# Fitting a nanobody to alkyltransferase-like protein 1

This site on bacterial alkyltransferase-like protein 1 poses a mixed chemical problem. Its helices present aromatic rings among long, positively charged side chains, and nearby loops offer small polar groups. A binder has to cover the nonpolar surface without stripping polar atoms of their hydrogen bonds.

Target sequence: MSVYNTIYEIVYQVPWGKVATYGQIAELANLGQKARLVGYALYKIPLETTEIPWHRVINAKGEISHSIWRKGTDYLQRSRLESEGIQFNSQGKINLSEYLWKPPV

Starting nanobody (VHH): QVKLEESGGGLVQAGGSLRLSCAASGRIDDSYLMGWFRQTPGKERELVAAISYEGDFIHYADSVKGRFTISRDNAKSTVYLQMNSLKPEDTAVYYCAALDILSDKDYWGPGTQVTVSS

The predicted pose of the binder on its target:
């Protein structure tokens, strides 16, 4: 199984209304300090047609990416998170103590 | 920190070809997505093509699919854009760019002009 498929299976487990960080996904996939591989795997997803909940993966600061590399999908990501009841504060951050996924051991 | 420098731009007839090169210096590793953007005056930069460090992910804008090919040579820290079947609409400044996907920081070259005459 490719490392990307392992990442996708873990991202699939992030529940509705919760978020996970790139580092958290990487740790669960046994990638150690290679959280960047999570970023690559998520960049490869056909965002409009996928069933993978890529929108639930954010950085360790509670932020979504606004990079133009993501083809303007920051609006879509925020819209999907808000539809799941996740709130952004006035600085555009998500409170990780409230929304971070706590996966089973 | 990453420094990027483009070369290979210039004037070309419609239907012709150009190959852009982007030399990267600094710490380039498997955390970086590399690519090309272009910009015409008064418009936002648009992504033209992107390639992952390992080359297993490649993306093209719809307007260039089938005409442009992105590639990389990691031993030379260089990314290439082969542009074939050029059209006047491809006239723009082309920027090499790198994204550190972990930090979400991007880096930009100074740009190289491509002009396609009809």
């Amino acid at each position: 199984m490719s490392v990307y498929n392992t990442i996708y299976e873990i991202v699939y487990q992030v529940p509705w209304g919760k978020v996970a960080t790139y580092g958290q996904i990487a740790e669960l996939a046994n990638l150690g300090q290679k959280a960047r591989l999570v970023g690559y795997a998520l960049y490869k997803i056909p965002l409009e047609t996928t069933e993978i909940p890529w929108h639930r993966v954010i950085n360790a600061k509670g932020e979504i990416s606004h990079s133009i590399w993501r083809k303007g999908t920051d609006y879509l990501q925020r819209s999907r998170l808000e539809s799941e009841g996740i709130q952004f504060n006035s600085q555009g951050k998500i409170n990780l103590s409230e929304y971070l996924w706590k996966p089973p051991v | 920190q990453v420094k990027l420098e483009e070369s290979g731009g210039g004037l070309v007839q419609a239907g012709g070809s150009l190959r852009l090169s982007c030399a990267a210096s600094g710490r380039i590793d498997d955390s970086y997505l590399m690519g090309w953007f272009r910009q015409t005056p008064g418009k936002e930069r648009e992504l033209v093509a992107a390639i992952s460090y390992e080359g297993d992910f490649i993306h093209y804008a719809d307007s260039v699919k089938g005409r442009f090919t992105i590639s990389r040579d990691n031993a030379k820290s260089t990314v290439y854009l082969q542009m074939n079947s050029l059209k006047p609409e491809d006239t723009a400044v082309y920027y090499c760019a790198a994204l550190d996907i972990l930090s979400d920081k991007d880096y930009w070259g100074p740009g190289t002009q491509v002009t396609v005459s009809s």

All structures and outcomes here are computed, not measured. Residues are numbered sequentially along each chain, not by an antibody scheme. Every mutation is in the binder, and each step is made from and compared with the running best, initially the starting design.

## Step 1: Y32F/L33Y

In CDR1, Y32 grazes target Y40, while L33 rests against target Y43 and W69. In the Y32F/L33Y variant, the predicted interaction is weakened. No reliable pose emerges. Tyrosine may be too bulky at position 33, but its effect cannot be separated from the hydroxyl lost at 32.

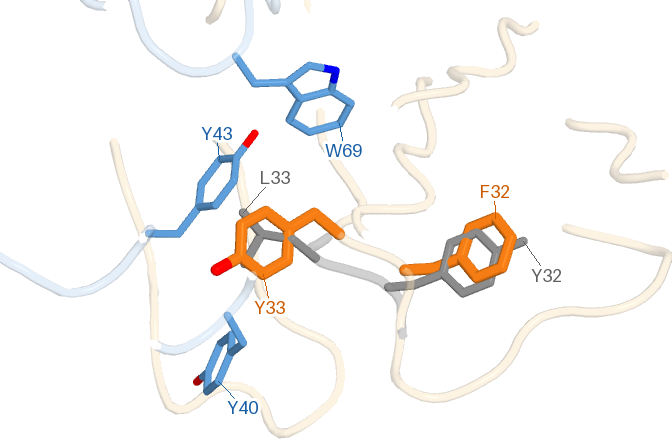
L33Y and Y32F near target Y40, Y43 and W69, with old side chains in gray, new ones in orange and target residues in blue. Here and below, any dashes link polar atoms that lie close in one sampled model; only those that persist from model to model count as bonds in the text.

## Step 2: S31G/L33T

S31 lightly brushes target R36 and Y40, and L33 lies against target Y43 and W69. My read on the prediction for S31G/L33T is a probable loss in affinity. The pose is uncertain. Threonine may cover the rings less well, or glycine may loosen CDR1.

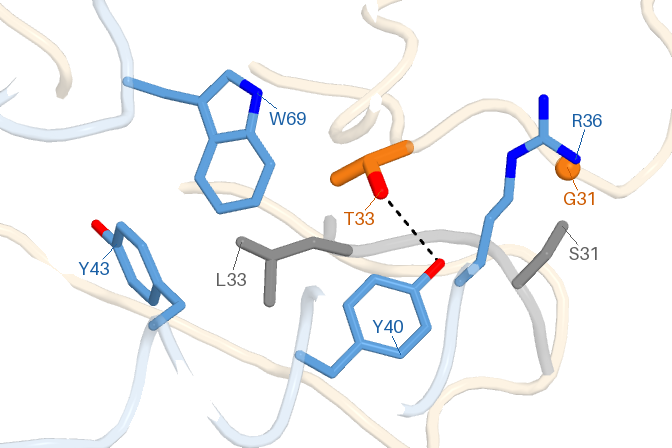
L33T and S31G with target R36, Y40, Y43 and W69.

## Step 3: G35T/A50P

G35 in CDR1 and A50 in CDR2 both sit just within reach of target W69. G35T/A50P weakens predicted binding. The model cannot place this variant confidently. Added bulk at 35 or proline's constrained backbone at 50 could distort the surface that receives the tryptophan.

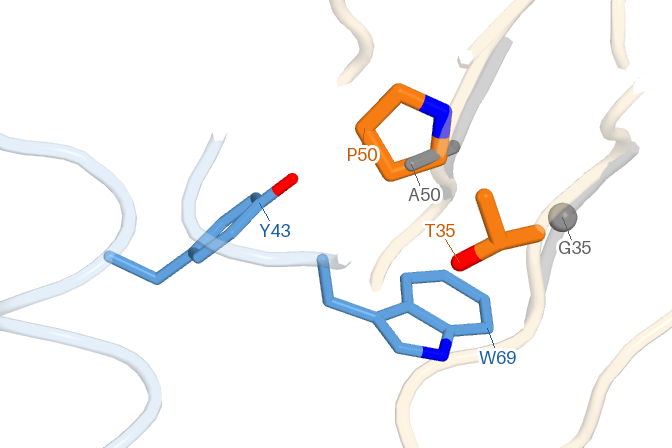
A50P and G35T laid onto the earlier pose, with target Y43 and W69.

## Step 4: D56Y/L102F/D104G

D56 in CDR2 has no steady partner. In CDR3, L102 contacts target A35 and R36, and D104 hydrogen-bonds to target S65. The computed result is weaker binding, with no dependable pose. Glycine cannot supply aspartate's side-chain hydrogen bond, though any of the three mutations could be responsible.

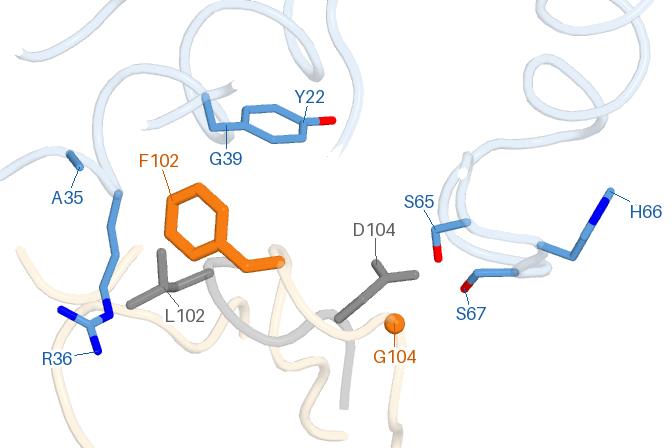
L102F and D104G with target Y22, A35, R36 and S65 to S67.

## Step 5: L33E/F57Y/L99H

L33 touches target Y43 and W69, F57 in CDR2 touches target Y43 and K44, and L99 in CDR3 touches target W69. For predicted binding, L33E/F57Y/L99H is detrimental. The geometry is unresolved, but replacing two leucines with polar residues plausibly spoils the nonpolar surroundings of target W69. The starting design remains the running best.

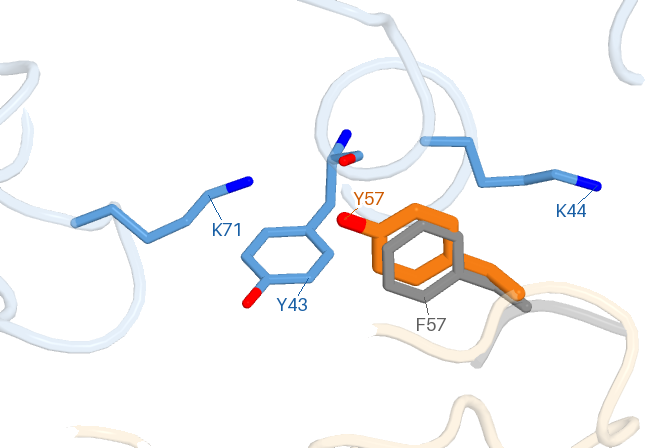
F57Y laid onto the earlier pose, with target Y43, K44 and K71.

## Step 6: H59V/L99W

H59 in CDR2 makes no consistent contact, and L99 leans on target W69. In the H59V/L99W variant, the predicted interaction is greatly strengthened, and both mutations are carried forward.

W99 reaches target Y43, S67, W69 and R70, while V59 meets target K44. Elsewhere, binder L102 gains target Y22, and binder I101 loses target Y40. The broad indole probably fills space between the target's aromatic rings that leucine leaves open, although valine may share the credit.

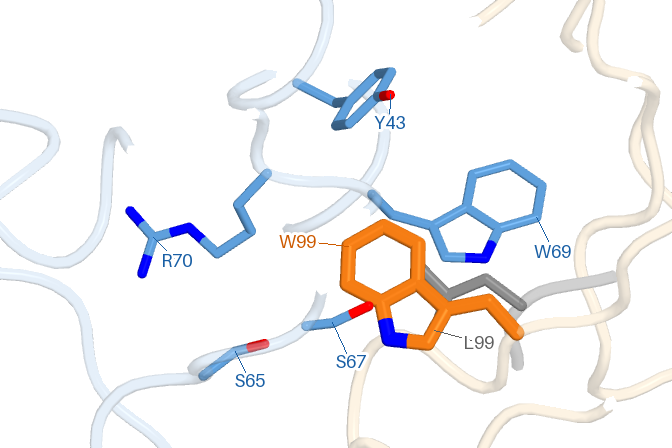
L99W among target Y43, S65, S67, W69 and R70.

## Step 7: F57D/W99L

F57 now lies against target Y4, Y40, Y43 and K44, and W99 spans target Y43, S67, W69 and R70. I read the prediction for F57D/W99L as a probable large loss in affinity. No convincing pose remains. Removing both aromatic side chains likely costs more than aspartate could recover by attracting target K44.

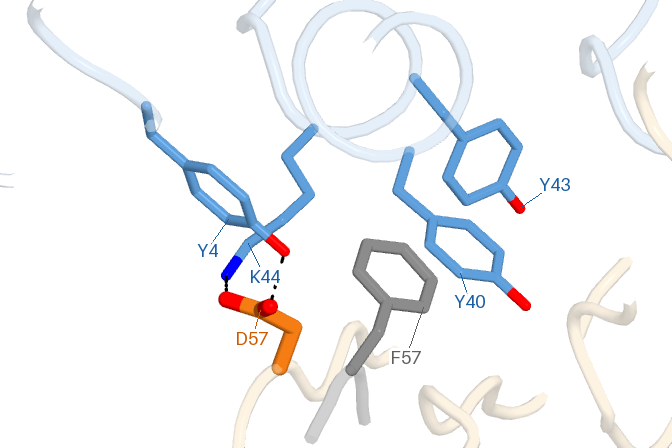
F57D with target Y4, Y40, Y43 and K44.

## Step 8: A98S/L102G

In CDR3, A98 skims target W69, and L102 nestles against target Y22, A35 and R36. A98S/L102G sharply weakens predicted binding.

S98 still skims the tryptophan, but G102 has no steady contact. Among other shifts, binder D104 loses a hydrogen bond to the backbone of target H66. Uncovering the leucine's patch is the likelier cause, though it is not tested alone.

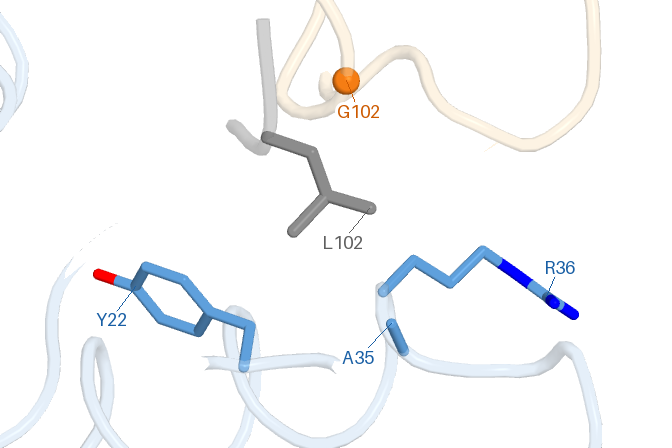
L102G with target Y22, A35 and R36.

## Step 9: D106E

D106 in CDR3 only just reaches target S67 and W69. Computed binding for D106E is tighter, and it joins the running best.

E106 hydrogen-bonds to target S67. Binder I101 regains target Y40, while binder L47 and V59 lose target Y43 and K44, respectively. This lone mutation keeps the charge, so the benefit probably comes from an extra methylene bringing the carboxylate within bonding distance.

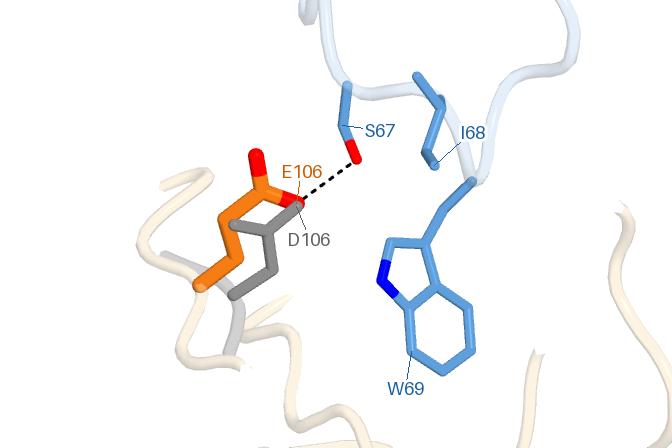
D106E with target S67, I68 and W69.

## Step 10: F57Y/W99L/I101V

F57 contacts target Y40, Y43 and K44, W99 covers target Y43, S67, W69 and R70, and I101 in CDR3 sits on target G39, Y40 and Y43. As far as modelled binding goes, F57Y/W99L/I101V is strongly detrimental.

Y57 adds a hydrogen bond to the backbone of target Y43 but leaves target Y40, and V101 trades target G39 for R36. L99 keeps only target Y43 and W69, and binder E106 loses its bond to target S67. Losing the indole is a plausible cause, consistent with steps 6 and 7.

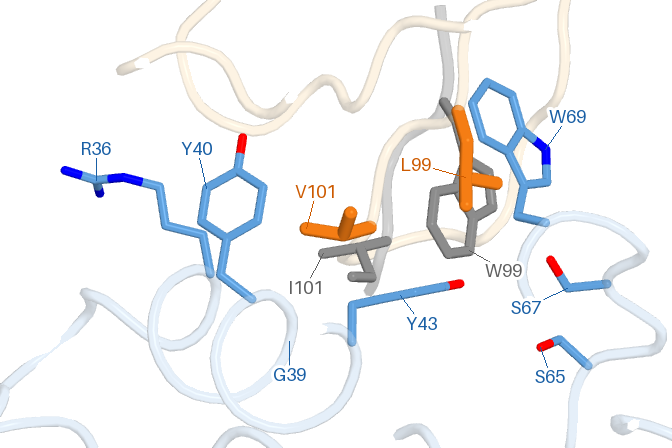
I101V and W99L with target R36, G39, Y40, Y43, S67 and W69.

## Step 11: L33F/F57N/L102F

L33 touches target Y40 and W69, F57 touches target Y40, Y43 and K44, and L102 touches target Y22, A35 and R36. In this variant, the predicted interaction is much weakened.

F33 adds target Y43, but N57 makes only glancing contacts and F102 loses target R36. A small amide is probably a poor substitute for a ring lying against tyrosines, although either new phenylalanine may also fit badly.

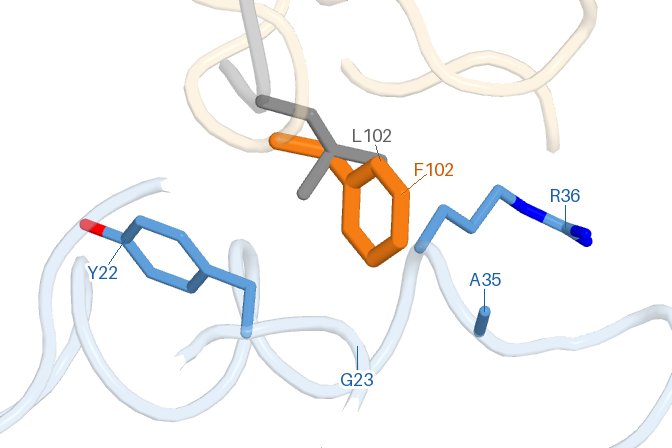
L102F with target Y22, G23, A35 and R36.

## Step 12: D29F/I58L/D104T

D29 in CDR1 and I58 in CDR2 have no steady partners. D104 hydrogen-bonds to target S65 and the backbone of target H66. My read on this prediction is a probable gain in affinity, and all three mutations enter the running best.

F29 still has no partner, while L58 forms a backbone hydrogen bond with target K44. T104 gives up aspartate's bonds and rests on target H66, and binder L102 gains backbone hydrogen bonds to target N59 and S65. The loops may be settling into better register, but no single mutation can be credited.

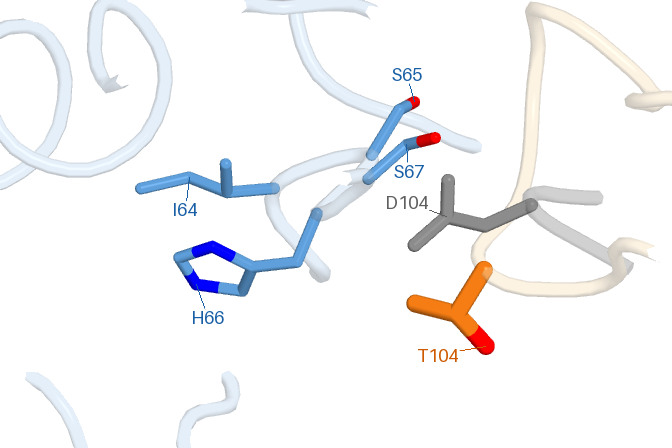
D104T with target I64, S65, H66 and S67.

## Step 13: S31K/L102Y

S31 grazes target R36. L102 sits against target Y22, A35 and R36, with backbone bonds to target N59 and S65. The computation gives far weaker binding for S31K/L102Y.

Y102 keeps those contacts and adds hydrogen bonds to the backbone of target A35, R36 and G39, while K31 touches nothing steadily. The contacts do not explain the loss. Crowding by the ring, or repulsion between the lysine and target R36, is possible.

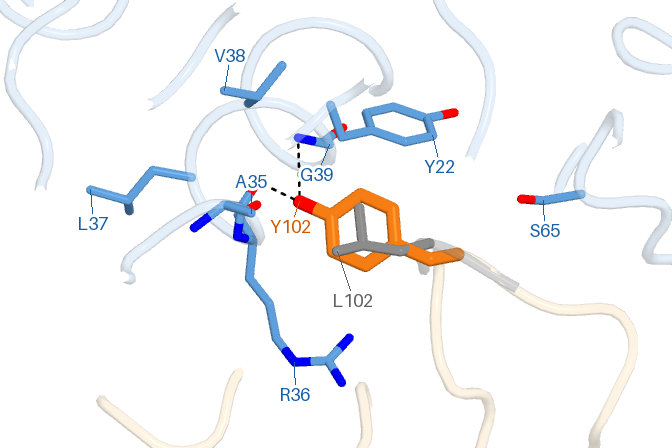
L102Y with target Y22, A35 to G39 and S65.

## Step 14: F57Y/L58I/E106S

F57 lies on target Y40, Y43 and K44, L58 has its backbone bond to target K44, and E106 bonds to target S67. For expected binding, F57Y/L58I/E106S is highly detrimental.

Y57 loses target Y40, and neither I58 nor S106 keeps its predecessor's hydrogen bond. Binder L102 also loses its backbone bond to target S65. Serine, like aspartate, seems too short at 106, but the damage may be spread over both loops.

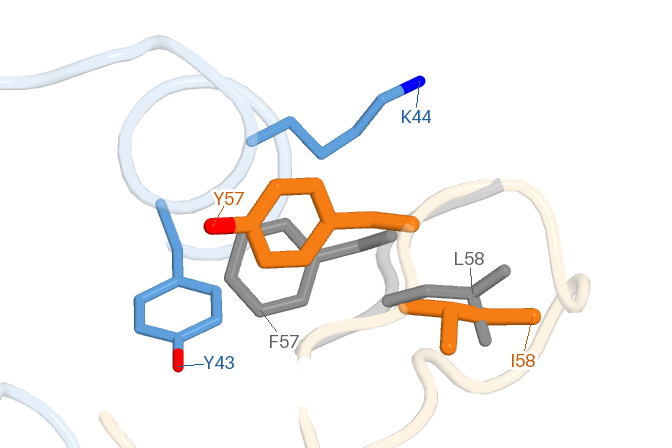
F57Y and L58I with target Y43 and K44, the old binder laid onto the new pose.

## Step 15: S52F/V59W/T104H

S52 in CDR2 touches target Y40, V59 touches target Y43, and T104 touches target H66. With S52F/V59W/T104H, the modelled interaction is greatly weakened.

Each larger residue finds partners: F52 meets target Y40 and K44, W59 meets target K71, and H104 meets target N59, I64 and S65. However, binder A50 loses target W69, binder F57 loses target Y40, and binder L58 loses its backbone bond. The added bulk probably displaces CDR2.

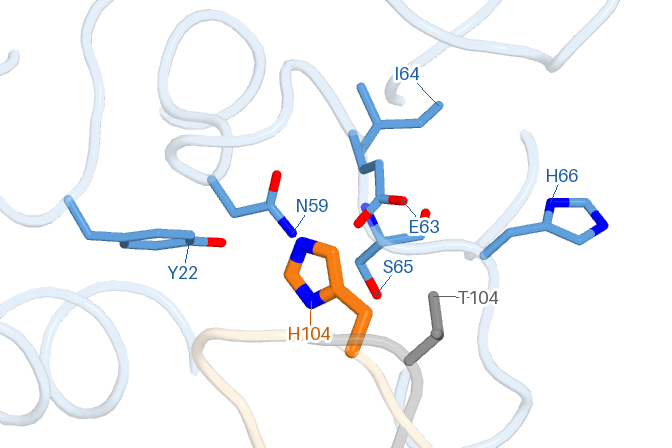
T104H with target Y22, N59 and E63 to H66.

## Step 16: L33Q/L58A

L33 rests against target Y40 and W69, and L58 makes its backbone bond with target K44. I read the prediction for L33Q/L58A as a probable steep loss in affinity. There is no trustworthy pose to inspect. Glutamine may be too polar beside the rings, and alanine may support the CDR2 backbone less well.

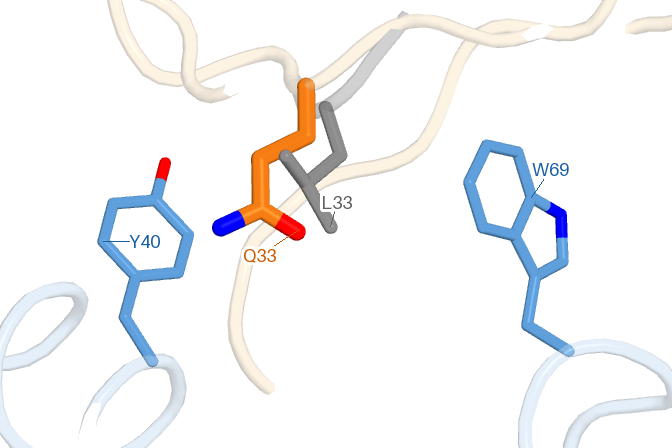
L33Q laid onto the earlier pose, with target Y40 and W69.

## The resulting design: D29F/I58L/H59V/L99W/D104T/D106E

The best design overall comes from step 12 and includes the mutations of steps 6 and 9. It is predicted to bind far better than the start, with a confidently modelled interface.

Final sequence: QVKLEESGGGLVQAGGSLRLSCAASGRIFDSYLMGWFRQTPGKERELVAAISYEGDFLVYADSVKGRFTISRDNAKSTVYLQMNSLKPEDTAVYYCAAWDILSTKEYWGPGTQVTVSS

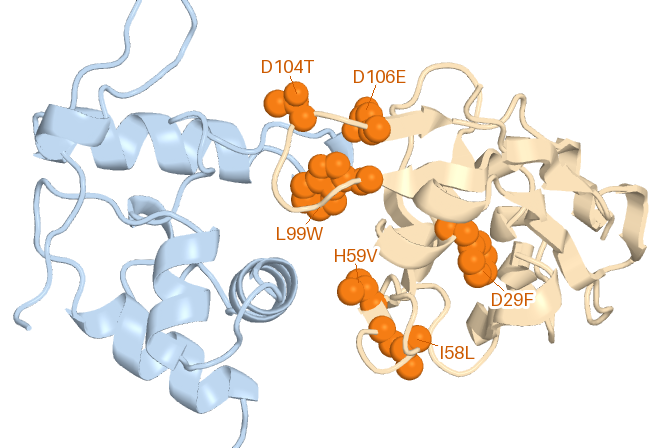
The whole final complex, with the target in pale blue, the binder in pale orange and side chains that differ from the start as orange spheres.

## What this target wants

The predictions favor a nonpolar cradle for target W69, formed by binder L33, F37, L47, A50, A97 and W99, with binder F37 and W108 covering target I68. Tryptophan appears to suit position 99 because it also reaches target Y43, S67 and R70. Binder F57 and I101 supply nonpolar cover for target Y40 and Y43, and a medium aliphatic residue, leucine, is favored at 102 against target Y22, A35 and R36.

Around this core, the predictions favor a glutamate at 106 long enough to reach target S67, the only mutation tested alone. They also favor the combination containing binder L58 and T104, in which binder positions 58 and 102 make backbone hydrogen bonds.

The cautions are less certain because they come from combined mutations. The predictions disfavor polar or aromatic replacements at binder position 33, aspartate, asparagine or tyrosine at 57, a return to leucine at 99, glycine or aromatic rings at 102, and simultaneous bulk at 52, 59 and 104. Variants that gain contacts can still be predicted to bind much more weakly, so weigh each new contact against what it may displace.